# Side-chain swaps in an antibody Fv against a cyanobacterial TIGR03792 protein

The target is a TIGR03792 family protein from Cyanobacteriota: MVIEFLRIEVTAQYREQYLQLDREIWTTALAKCPGFISKEVLLNPNKPAEVILIIRWASREEWKSTSCQLLAEVEAQFALATGSIHHQIIESVEYQVIAQ

Starting Fv (heavy chain H: and light chain L:, each numbered sequentially; target residues take no prefix): VH: QVQLVQSGAEVKKPGASVKVSCKASGYTSTLINANWMRQAPGQGLEWMGWILSVGDRTKYADKFQGRVTFTLDTSISTAYMELSRLRSDDTAVYYCARFWYTKSDFRSYWGQGTLVTVSS VL: DVVMTQSPLSLPVTLGQPASISCRSSQSLLYSDGNENLHWYLQKPGQSPQLLIYKVSNRASGVPDRFSGSGSGTDFTLKISRVEAEDVGVYYCMQLLAGVFTFGQGTKLEIK

A model of the two together, with the target as the first chain:
């Protein structure tokens, strides 16, 4: 199991709208991808312009081969919906999950 | 190669409704979007809103809120725009367009336009 | 709502001369990541609009290099280095902000 960690900067005024669109568009699409396990959204109450996504994948192969044929269209539809709402991935990290 | 083919011209009386179709030809994706624009005779382009298949989302321009409805039939790659309570100033060419864009890229595909004439 | 203001609205040009069209938005279109959704369209007489320039300065496929776009934030410019007869039509800027599209009023380019 691997974790995709994403730190996203988003305009604080539009963060709630961004999160609603992310859930309806991205999370809905990812839930159909092979190897997707879960997605968690973390908010630090002291950082109103920050969103952290924790995405769990069954394997790195499934994650990296998950150019689902429709992901490019999902990205395009998300871009339409968010328009010019500022949002930027400022950190992207892969973690392997190991047993203790 | 994507082509957008719209339904034919229509003549309507004030107070009626019109429904324009927009079919993506030569494309079999289950995910579609449509933007709707109109252009009154001698006037500029006006955005009416969009519909997305993912998440069943719609956005209507404020001017048309309450009078326009967008729908999709993804099984036949067709989008529909219905405008109700027509007035003479709704006489225009109505366009559908599919926009595709990412952080670095933008593409647009436009239908041929559908003339709707509202006259008594 | 974002208001897009084009100038001039009418642009008579002599063949072979340069042309310049201005587009101004009521709000900045620039993101901190450099993303700007400002696009230019040409609508030739009797045709659907066709994309010329996307994201401020990128020429769409098949668009001649005499067309160029520039600007940032609130002020944008479309330039034609040497106007040809086929360039006649109405030019629109279009923006996308927060899921809302807005067109400029259009600039009618004519050969004088």
């Amino acid at each position: 199991m691997v974790i995709e960690f994403l730190r996203i900067e988003v305009t604080a005024q539009y963060r709630e709208q961004y999160l609603q669109l992310d859930r309806e568009i991205w999370t809905t699409a990812l839930a159909k991808c092979p190897g997707f396990i879960s997605k968690e959204v973390l908010l630090n109450p002291n950082k109103p312009a920050e969103v952290i996504l924790i995405i769990r994948w069954a394997s790195r192969e499934e994650w990296k081969s998950t150019s689902c044929q429709l992901l490019a269209e999902v990205e395009a539809q998300f871009a339409l919906a968010t328009g010019s709402i500022h949002h930027q991935i400022i950190e992207s990290v892969e973690y392997q999950v190991i047993a203790q | 190669q994507v082509q957008l083919v719209q339904s034919g011209a229509e003549v309507k009386k004030p107070g009626a409704s019109v429904k324009v179709s927009c079919k993506a030809s030569g494309y079999t994706s289950t995910l579609i979007n449509a933007n709707w624009m109109r252009q009154a005779p001698g006037q500029g382009l006006e955005w009416m809103g969009w519909i997305l298949s993912v998440g069943d989302r719609t956005k209507y321009a404020d001017k048309f809120q309450g009078r326009v409805t967008f729908t999709l039939d993804t099984s036949i790659s067709t989008a529909y725009m219905e405008l109700s309570r027509l007035r003479s100033d709704d006489t225009a060419v109505y366009y559908c367009a599919r926009f595709w864009y990412t952080k670095s890229d933008f593409r647009s595909y436009w239908g041929q336009g559908t003339l709707v004439t509202v006259s008594s | 709502d974002v208001v897009m203001t084009q100038s001039p609205l009418s642009l008579p040009v002599t063949l072979g001369q340069p042309a310049s069209i201005s587009c101004r938005s009521s709000q900045s279109l620039l993101y901190s990541d450099g993303n700007e959704n400002l696009h230019w369209y040409l609508q030739k007489p009797g045709q659907s609009p066709q994309l010329l320039i996307y994201k401020v300065s990128n020429r769409a496929s098949g668009v001649p290099d005499r067309f160029s776009g520039s600007g940032s934030g609130t002020d944008f410019t479309l330039k034609i280095s040497r106007v040809e007869a086929e360039d006649v039509g109405v030019y629109y800027c279009m923006q996308l902000l927060a899921g809302v599209f807005t067109f400029g009023q259009g600039t009618k380019l004519e050969i004088k």

All structures and binding outcomes here are computed predictions, with no measured affinities behind them.

## H:p.Ile32Gln and H:p.Trp50Ser

What happens when two hydrophobic residues in CDR-H1 and CDR-H2 turn polar?

Prediction: Predicted affinity falls. In the starting design, the H:Ile32 backbone hydrogen-bonds to the target's Gln77, and H:Trp50 rests against Ala81. The variant cannot be placed reliably on the target. Losing the large indole ring may matter, but the two effects cannot be separated.

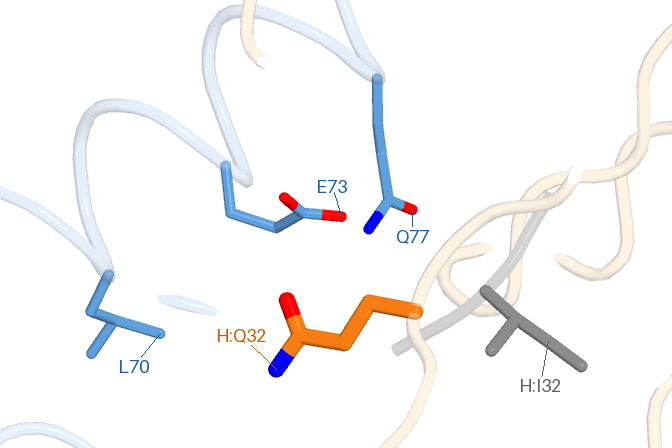
H:p.Ile32Gln near Leu70, Glu73 and Gln77, with the old side chain gray, the new one orange and target residues blue. Throughout, dashed lines are the polar contacts of just the one model drawn; only those that persist from model to model count as bonds in the text.

## H:p.Ile32Val and H:p.Lys103Arg

How do conservative swaps in CDR-H1 and CDR-H3 compare with the start?

Prediction: The pair is predicted to weaken binding. H:Ile32 binds Gln77 through its backbone, which valine shares, and H:Lys103 has no lasting contact. With the variant's placement uncertain, the contacts leave this loss unexplained.

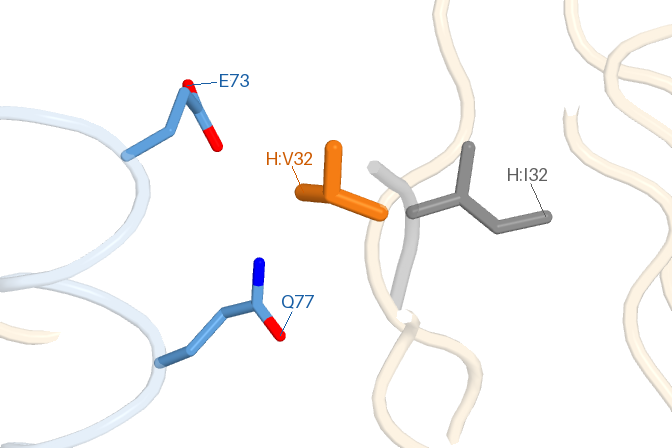
H:p.Ile32Val beside target Glu73 and Gln77.

## H:p.Thr102Arg and L:p.Tyr31Thr

What follows from adding a charge to CDR-H3 and removing a ring from CDR-L1?

Prediction: Predicted binding is reduced. H:Thr102 has no steady partner, whereas L:Tyr31 lies against Ser84, Ile85 and His86 and hydrogen-bonds to the Ser84 backbone. Threonine probably lacks that reach, though no dependable model of the variant emerges and arginine may also contribute.

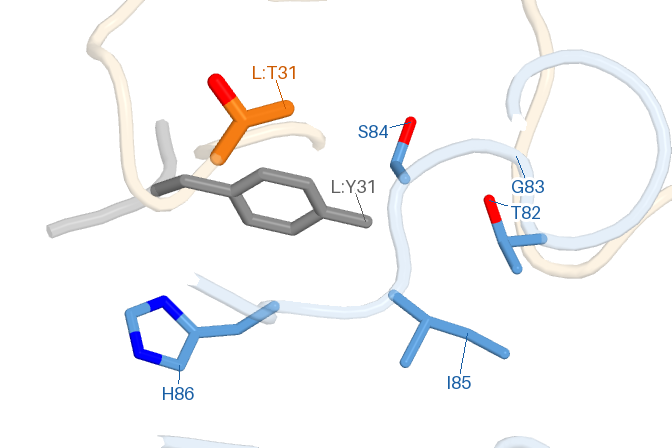
L:p.Tyr31Thr with target residues Thr82 to His86.

## H:p.Trp100Arg

How does arginine compare with tryptophan in CDR-H3?

Prediction: This single swap lowers predicted affinity. H:Trp100 covers Ala76 on a target helix, and the arginine variant finds no convincing binding mode. A small nonpolar patch plausibly suits a flat ring better than a flexible, charged chain.

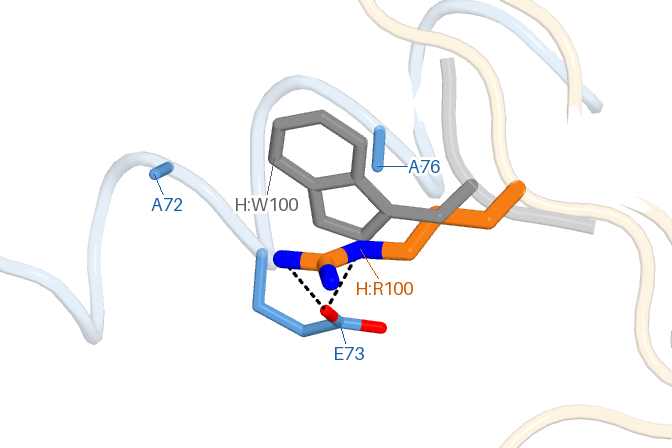
H:p.Trp100Arg facing target Ala72, Glu73 and Ala76.

## H:p.Leu31Val and H:p.Ser53Gln

What if a CDR-H1 side chain shortens while one in CDR-H2 lengthens?

Prediction: Binding is predicted to weaken. H:Leu31 touches Leu70 and Glu73, while H:Ser53 hydrogen-bonds to Gln77 through both backbone and side chain. Valine may fall short, or glutamine may crowd Gln77, but the variant's structure is too uncertain to tell.

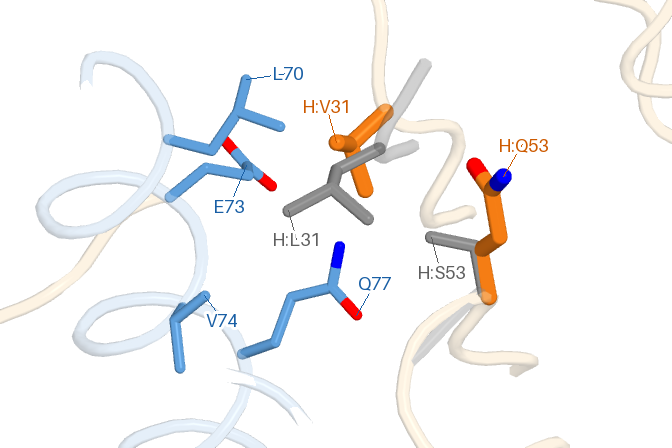
H:p.Leu31Val and H:p.Ser53Gln overlaid on the earlier pose, near target Leu70, Glu73, Val74 and Gln77.

## H:p.Thr102His and L:p.Asp33Ser

What do histidine in CDR-H3 and serine in CDR-L1 do together?

Prediction: Predicted binding is essentially unchanged. H:His102 touches and hydrogen-bonds to Glu75, where threonine has no steady contact. L:Ser33 gives up aspartate's faint contact with His86, which neighboring L:Ser32 now leans on. The new hydrogen bond may merely replace one to water. The start remains the best design so far.

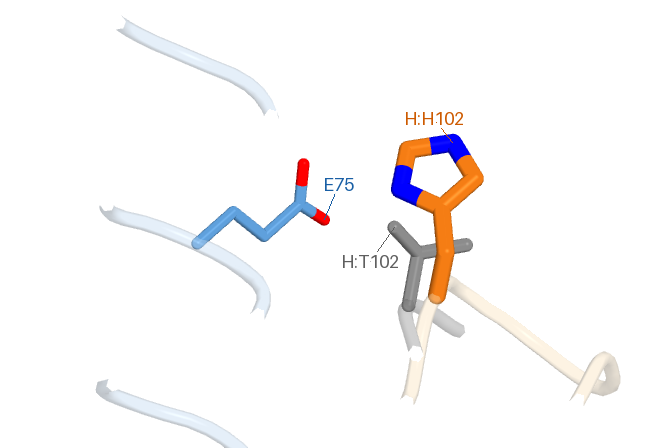
H:p.Thr102His next to target Glu75.

## H:p.Gly55Tyr and H:p.Tyr101Gly

What results when CDR-H2 gains a tyrosine and CDR-H3 gives one up?

Prediction: Predicted affinity drops. H:Gly55 only grazes Glu24, while H:Tyr101 sits against Ala79 and Leu80 and hydrogen-bonds to their backbone. The variant has no trustworthy pose. Lost packing at H:101 and added bulk at H:55 are both possible causes.

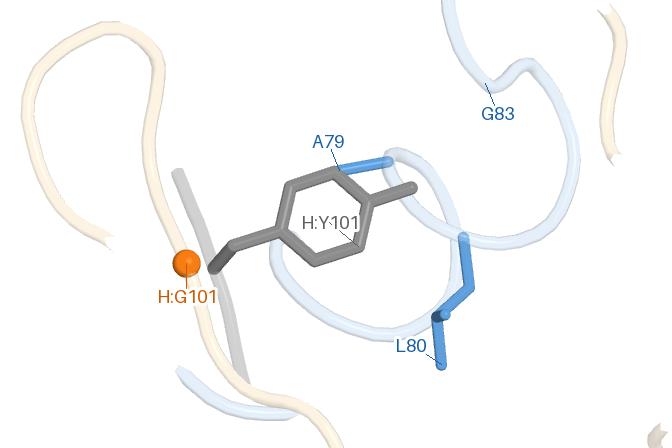
H:p.Tyr101Gly superimposed on the earlier pose, with target Ala79, Leu80 and Gly83.

## H:p.Arg57Leu and L:p.Ala98Leu

How does the design respond to leucines in CDR-H2 and CDR-L3?

Prediction: Predicted affinity rises sharply. H:Arg57 contacts Leu21 and forms a salt bridge with Glu24, whereas leucine lies against Glu24 and Ile25. L:Ala98 only skims Ala81 to Ser84, but leucine reaches Tyr14 and Ile85 and makes a backbone-to-backbone hydrogen bond with Gly83.

Added nonpolar packing seems to outweigh losing the salt bridge and the contact of H:Leu52 with Leu80, although neither swap can be credited alone. Both carry forward in the best design so far.

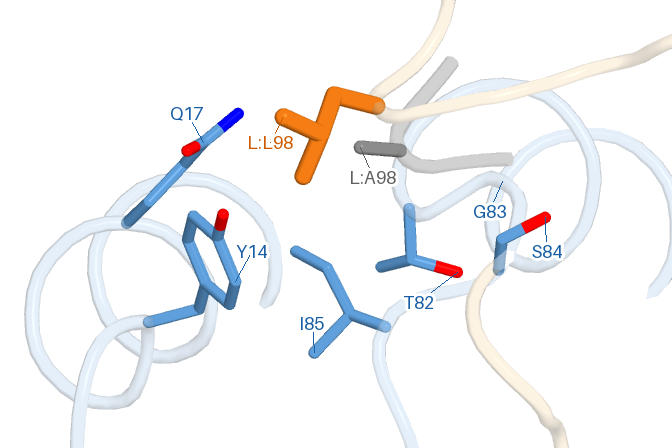
L:p.Ala98Leu among target Tyr14, Gln17, Gly83 and Ile85.

## L:p.Asn37Asp and L:p.Leu98Ile

What comes of an acid in CDR-L1 and different branching in CDR-L3?

Prediction: Predicted binding is improved. L:Asp37 keeps asparagine's hydrogen bond to Ser84, perhaps as a better acceptor. L:Ile98 retains Tyr14 and Ile85 and adds Gln17, though the Gly83 bond is absent from this model.

Elsewhere, H:Ile32 trades its backbone bond to Gln77 for packing against Glu73 and Gln77, H:Leu52 gains Ile25, and H:Leu31 leaves Glu73. No single change clearly explains the gain. Both swaps are kept.

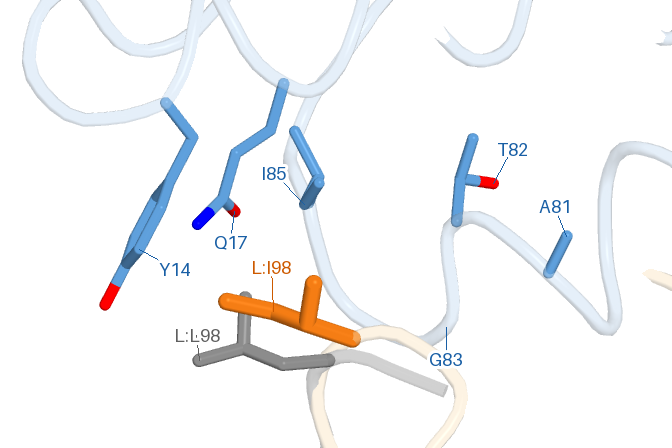
L:p.Leu98Ile with target Tyr14, Gln17, Gly83 and Ile85.

## L:p.Tyr31Gln and L:p.Ile98Leu

What if glutamine enters CDR-L1 as leucine returns to CDR-L3?

Prediction: Predicted affinity holds about level. L:Tyr31 now packs only against Ser84, and glutamine does the same, so the ring appears dispensable here. L:Leu98 keeps Tyr14 and Ile85 but loses Gln17, while H:Asn33 gains Leu80. Neither swap is adopted.

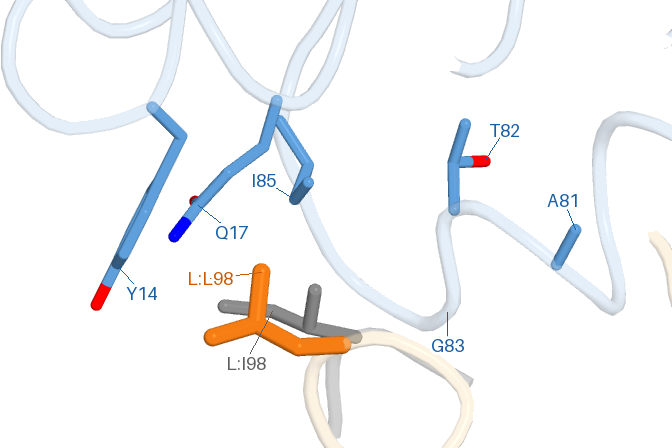
L:p.Ile98Leu near target Tyr14, Gln17 and Ile85.

## H:p.Ile32Leu and H:p.Val54Ile

How do two aliphatic exchanges in CDR-H1 and CDR-H2 fare?

Prediction: Together they are predicted to weaken binding. H:Ile54 keeps valine's contacts with Ile25, Thr28 and Gln77 and adds Val74. H:Arg98 also gains a salt bridge to Glu73, and L:Tyr31 reaches His86. However, H:Leu32 merely brushes Gln77, where isoleucine fits against both Glu73 and Gln77. That loss may outweigh the additions.

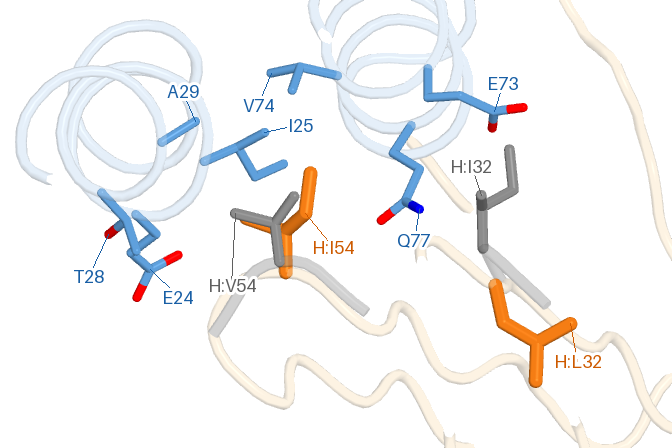
H:p.Val54Ile and H:p.Ile32Leu with target Ile25, Thr28, Glu73, Val74 and Gln77.

## H:p.Tyr101Ile

What does isoleucine do in place of this CDR-H3 tyrosine?

Prediction: It is predicted to strengthen binding. Both residues contact Ala79 and Leu80, and tyrosine no longer shows its original hydrogen bonds, so a compact nonpolar group may fit this patch better.

Other contacts rearrange: H:Thr30 meets Glu73, H:Asn33 meets Leu80 and L:Leu30 meets Tyr14, while H:Phe99 leaves Leu80 and H:Lys103 loses a hydrogen bond to the His87 backbone. This variant becomes the best design so far.

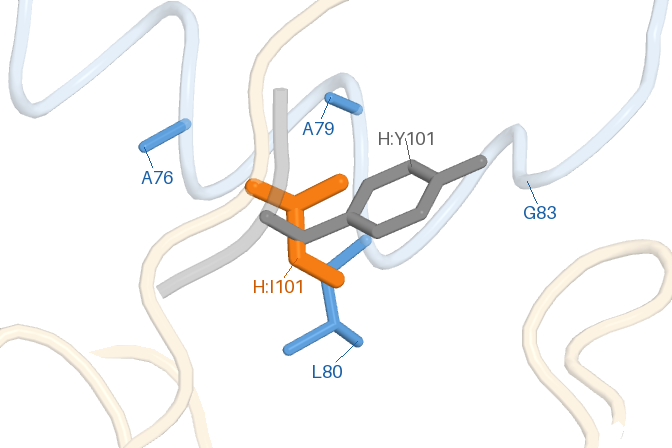
H:p.Tyr101Ile beside target Ala76, Ala79, Leu80 and Gly83.

## H:p.Gly55His

What is the effect of giving this CDR-H2 glycine a side chain?

Prediction: Predicted affinity falls. Glycine hardly reaches Thr28, whereas histidine rests on it and hydrogen-bonds to the Glu24 backbone. L:Asp37 gains a bond to the Ser84 backbone, but H:Thr30 loses Glu73. The loop may need glycine's small size or backbone freedom more than extra contacts.

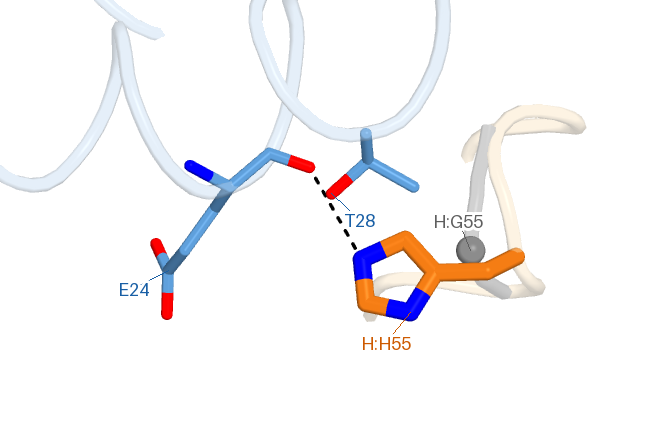
H:p.Gly55His facing target Glu24 and Thr28.

## H:p.Thr30Lys and L:p.Gly99Trp

How do larger residues in CDR-H1 and CDR-L3 affect the design?

Prediction: Predicted binding is greatly reduced. H:Thr30 touches Glu73, and L:Gly99 makes a backbone-to-backbone hydrogen bond with Ala81. Such a close approach probably leaves little room for tryptophan, but the variant cannot be positioned with confidence and lysine may share the blame.

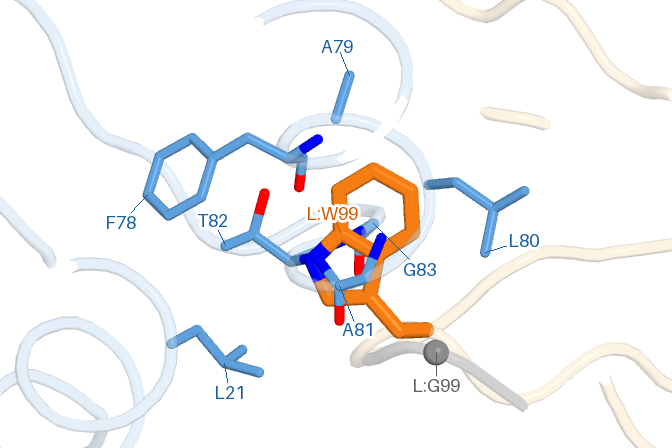
L:p.Gly99Trp laid over the earlier pose, with target Leu21 and Phe78 to Gly83.

## H:p.Thr30Asp and H:p.Leu52Ile

What happens with aspartate in CDR-H1 and isoleucine in CDR-H2?

Prediction: Affinity is predicted to fall. H:Asp30 loses threonine's contact with Glu73, possibly because the two acids repel. H:Ile52 preserves leucine's contacts with Ile25 and Gln77, but nearby H:Val54 stops packing against Gln77. Either swap could be responsible.

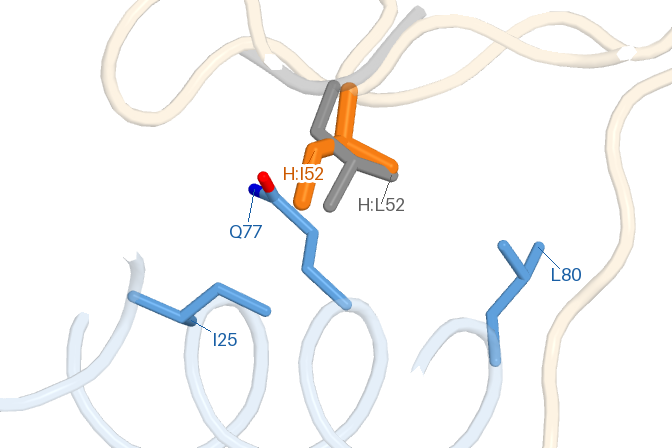
H:p.Leu52Ile among target Ile25, Gln77 and Leu80.

## H:p.Trp50Met and H:p.Val54Asn

How does CDR-H2 perform with methionine and asparagine?

Prediction: Predicted affinity falls steeply. H:Met50 keeps Leu80 but loses tryptophan's contact with Ala81. H:Asn54 retains Ile25 and the backbone bond to Gln77, and adds a bond to the Ile25 backbone, yet lacks valine's packing against Thr28 and Gln77.

In CDR-H1, H:Thr30 and H:Ile32 lose their packing as H:Ser29 bonds to Glu73 and H:Leu31 meets Glu73 and Val74. The new contacts apparently compensate poorly for the lost nonpolar fit.

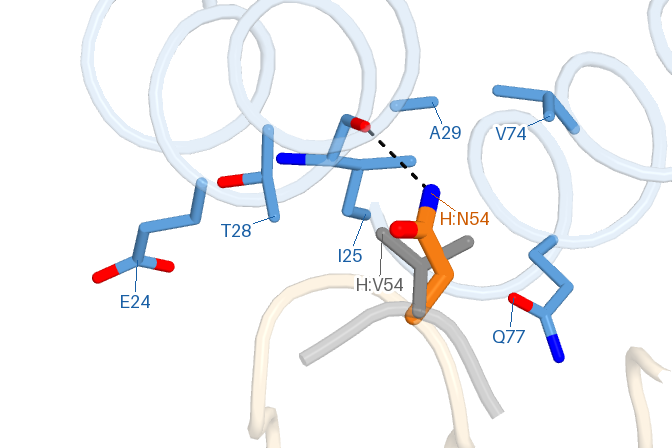
H:p.Val54Asn near target Ile25, Thr28, Val74 and Gln77.

## H:p.Gly55Leu and H:p.Lys103Ser

What follows from leucine in CDR-H2 and serine in CDR-H3?

Prediction: The pair is predicted to weaken binding substantially. H:Leu55 presses against Thr28, which glycine only grazes, and neither residue at H:103 has a steady contact. The binder shifts, losing the packing of H:Thr30 with Glu73, H:Val54 with Gln77 and L:Leu30 with Tyr14. Bulk at H:55 is the likelier cause, consistent with the histidine and tyrosine variants.

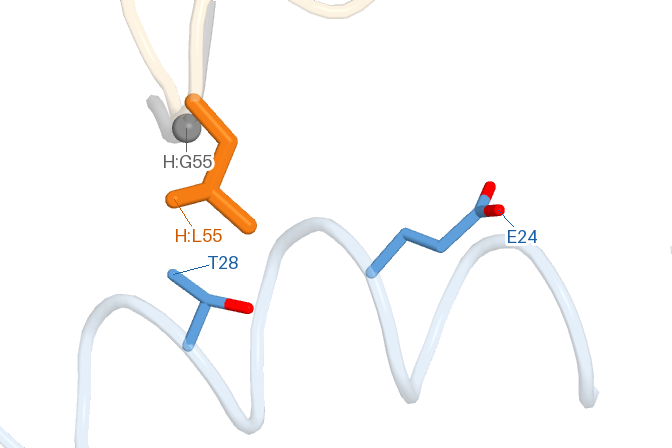
H:p.Gly55Leu beside target Glu24 and Thr28.

## H:p.Ile101Leu and L:p.Leu96Phe

What do hydrophobic exchanges in CDR-H3 and CDR-L3 bring?

Prediction: Predicted binding is strongly reduced. H:Leu101 keeps Ala79 but loses Leu80. L:Phe96, like leucine, touches Leu80 and Gly83 and bonds to Ser84 through its backbone.

Although H:Phe99 gains Leu80, H:Trp50 loses it, H:Thr30 leaves Glu73, and L:Ile98 loses the Gly83 backbone bond present in the best design so far. Altered shapes around Leu80 may unsettle both chains, with each swap's share unknown.

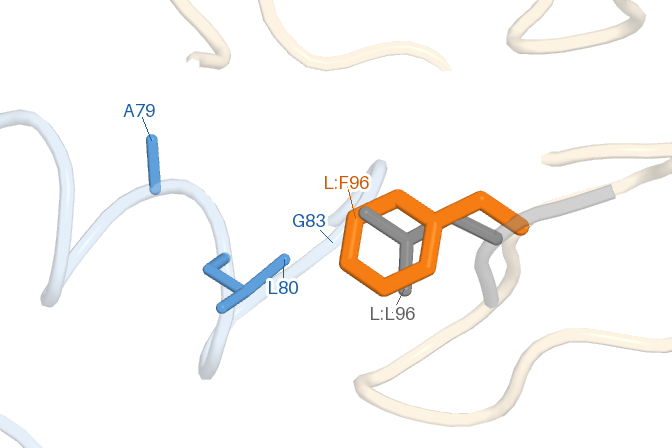
L:p.Leu96Phe with target Ala79, Leu80 and Gly83.

## H:p.Arg57Leu, H:p.Tyr101Ile, L:p.Asn37Asp and L:p.Ala98Ile together

The best design overall carries these four swaps. Its predicted binding is greatly improved over the start, and its interface is modelled with confidence.

Final sequence: VH: QVQLVQSGAEVKKPGASVKVSCKASGYTSTLINANWMRQAPGQGLEWMGWILSVGDLTKYADKFQGRVTFTLDTSISTAYMELSRLRSDDTAVYYCARFWITKSDFRSYWGQGTLVTVSS VL: DVVMTQSPLSLPVTLGQPASISCRSSQSLLYSDGNEDLHWYLQKPGQSPQLLIYKVSNRASGVPDRFSGSGSGTDFTLKISRVEAEDVGVYYCMQLLIGVFTFGQGTKLEIK

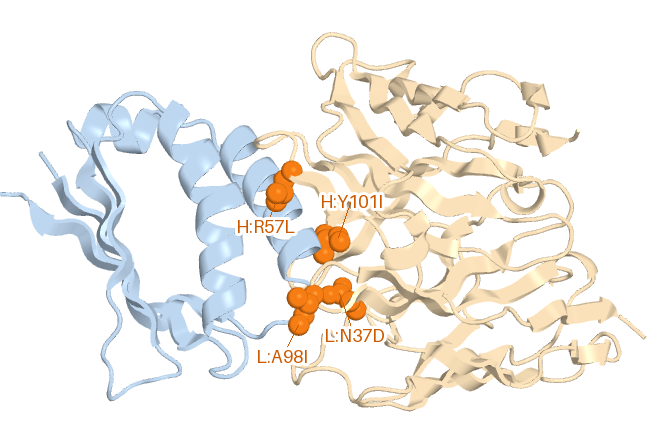
The whole final complex, with the target pale blue, the binder pale orange and side chains that differ from the start as orange spheres.

## What this target wants from a binder

The predictions favor closely fitted nonpolar side chains along the target's helical stretch from Ala72 to Ala81. H:Trp100 covers Ala72, Glu73 and Ala76, with H:Thr30 and H:Ile32 also against Glu73. H:Trp50, H:Asn33, H:Ile101, L:Leu96 and L:Phe101 surround Leu80. Single swaps support tryptophan over arginine at H:100 and isoleucine over tyrosine at H:101.

In CDR-H2, the models favor small, polar H:Ser53 and the H:Val54 backbone bonding to Gln77, aliphatic residues at H:52, H:54 and H:57 around Ile25, and glycine at H:55. In the light chain, they favor isoleucine or leucine at L:98, joining L:Leu30 against Tyr14 and Ile85. Backbone hydrogen bonds link L:Leu96 to Ser84, L:Ile98 to Gly83 and L:Gly99 to Ala81.

The predictions argue against bulk at H:55 and, less certainly because the evidence comes from paired swaps, against a large residue at L:99, charge at H:30, a polar residue at H:54, and replacing H:Ile32 or H:Trp50. An added hydrogen bond or a conservative swap does not guarantee that predicted affinity holds, so each is best judged by its effect on the whole interface.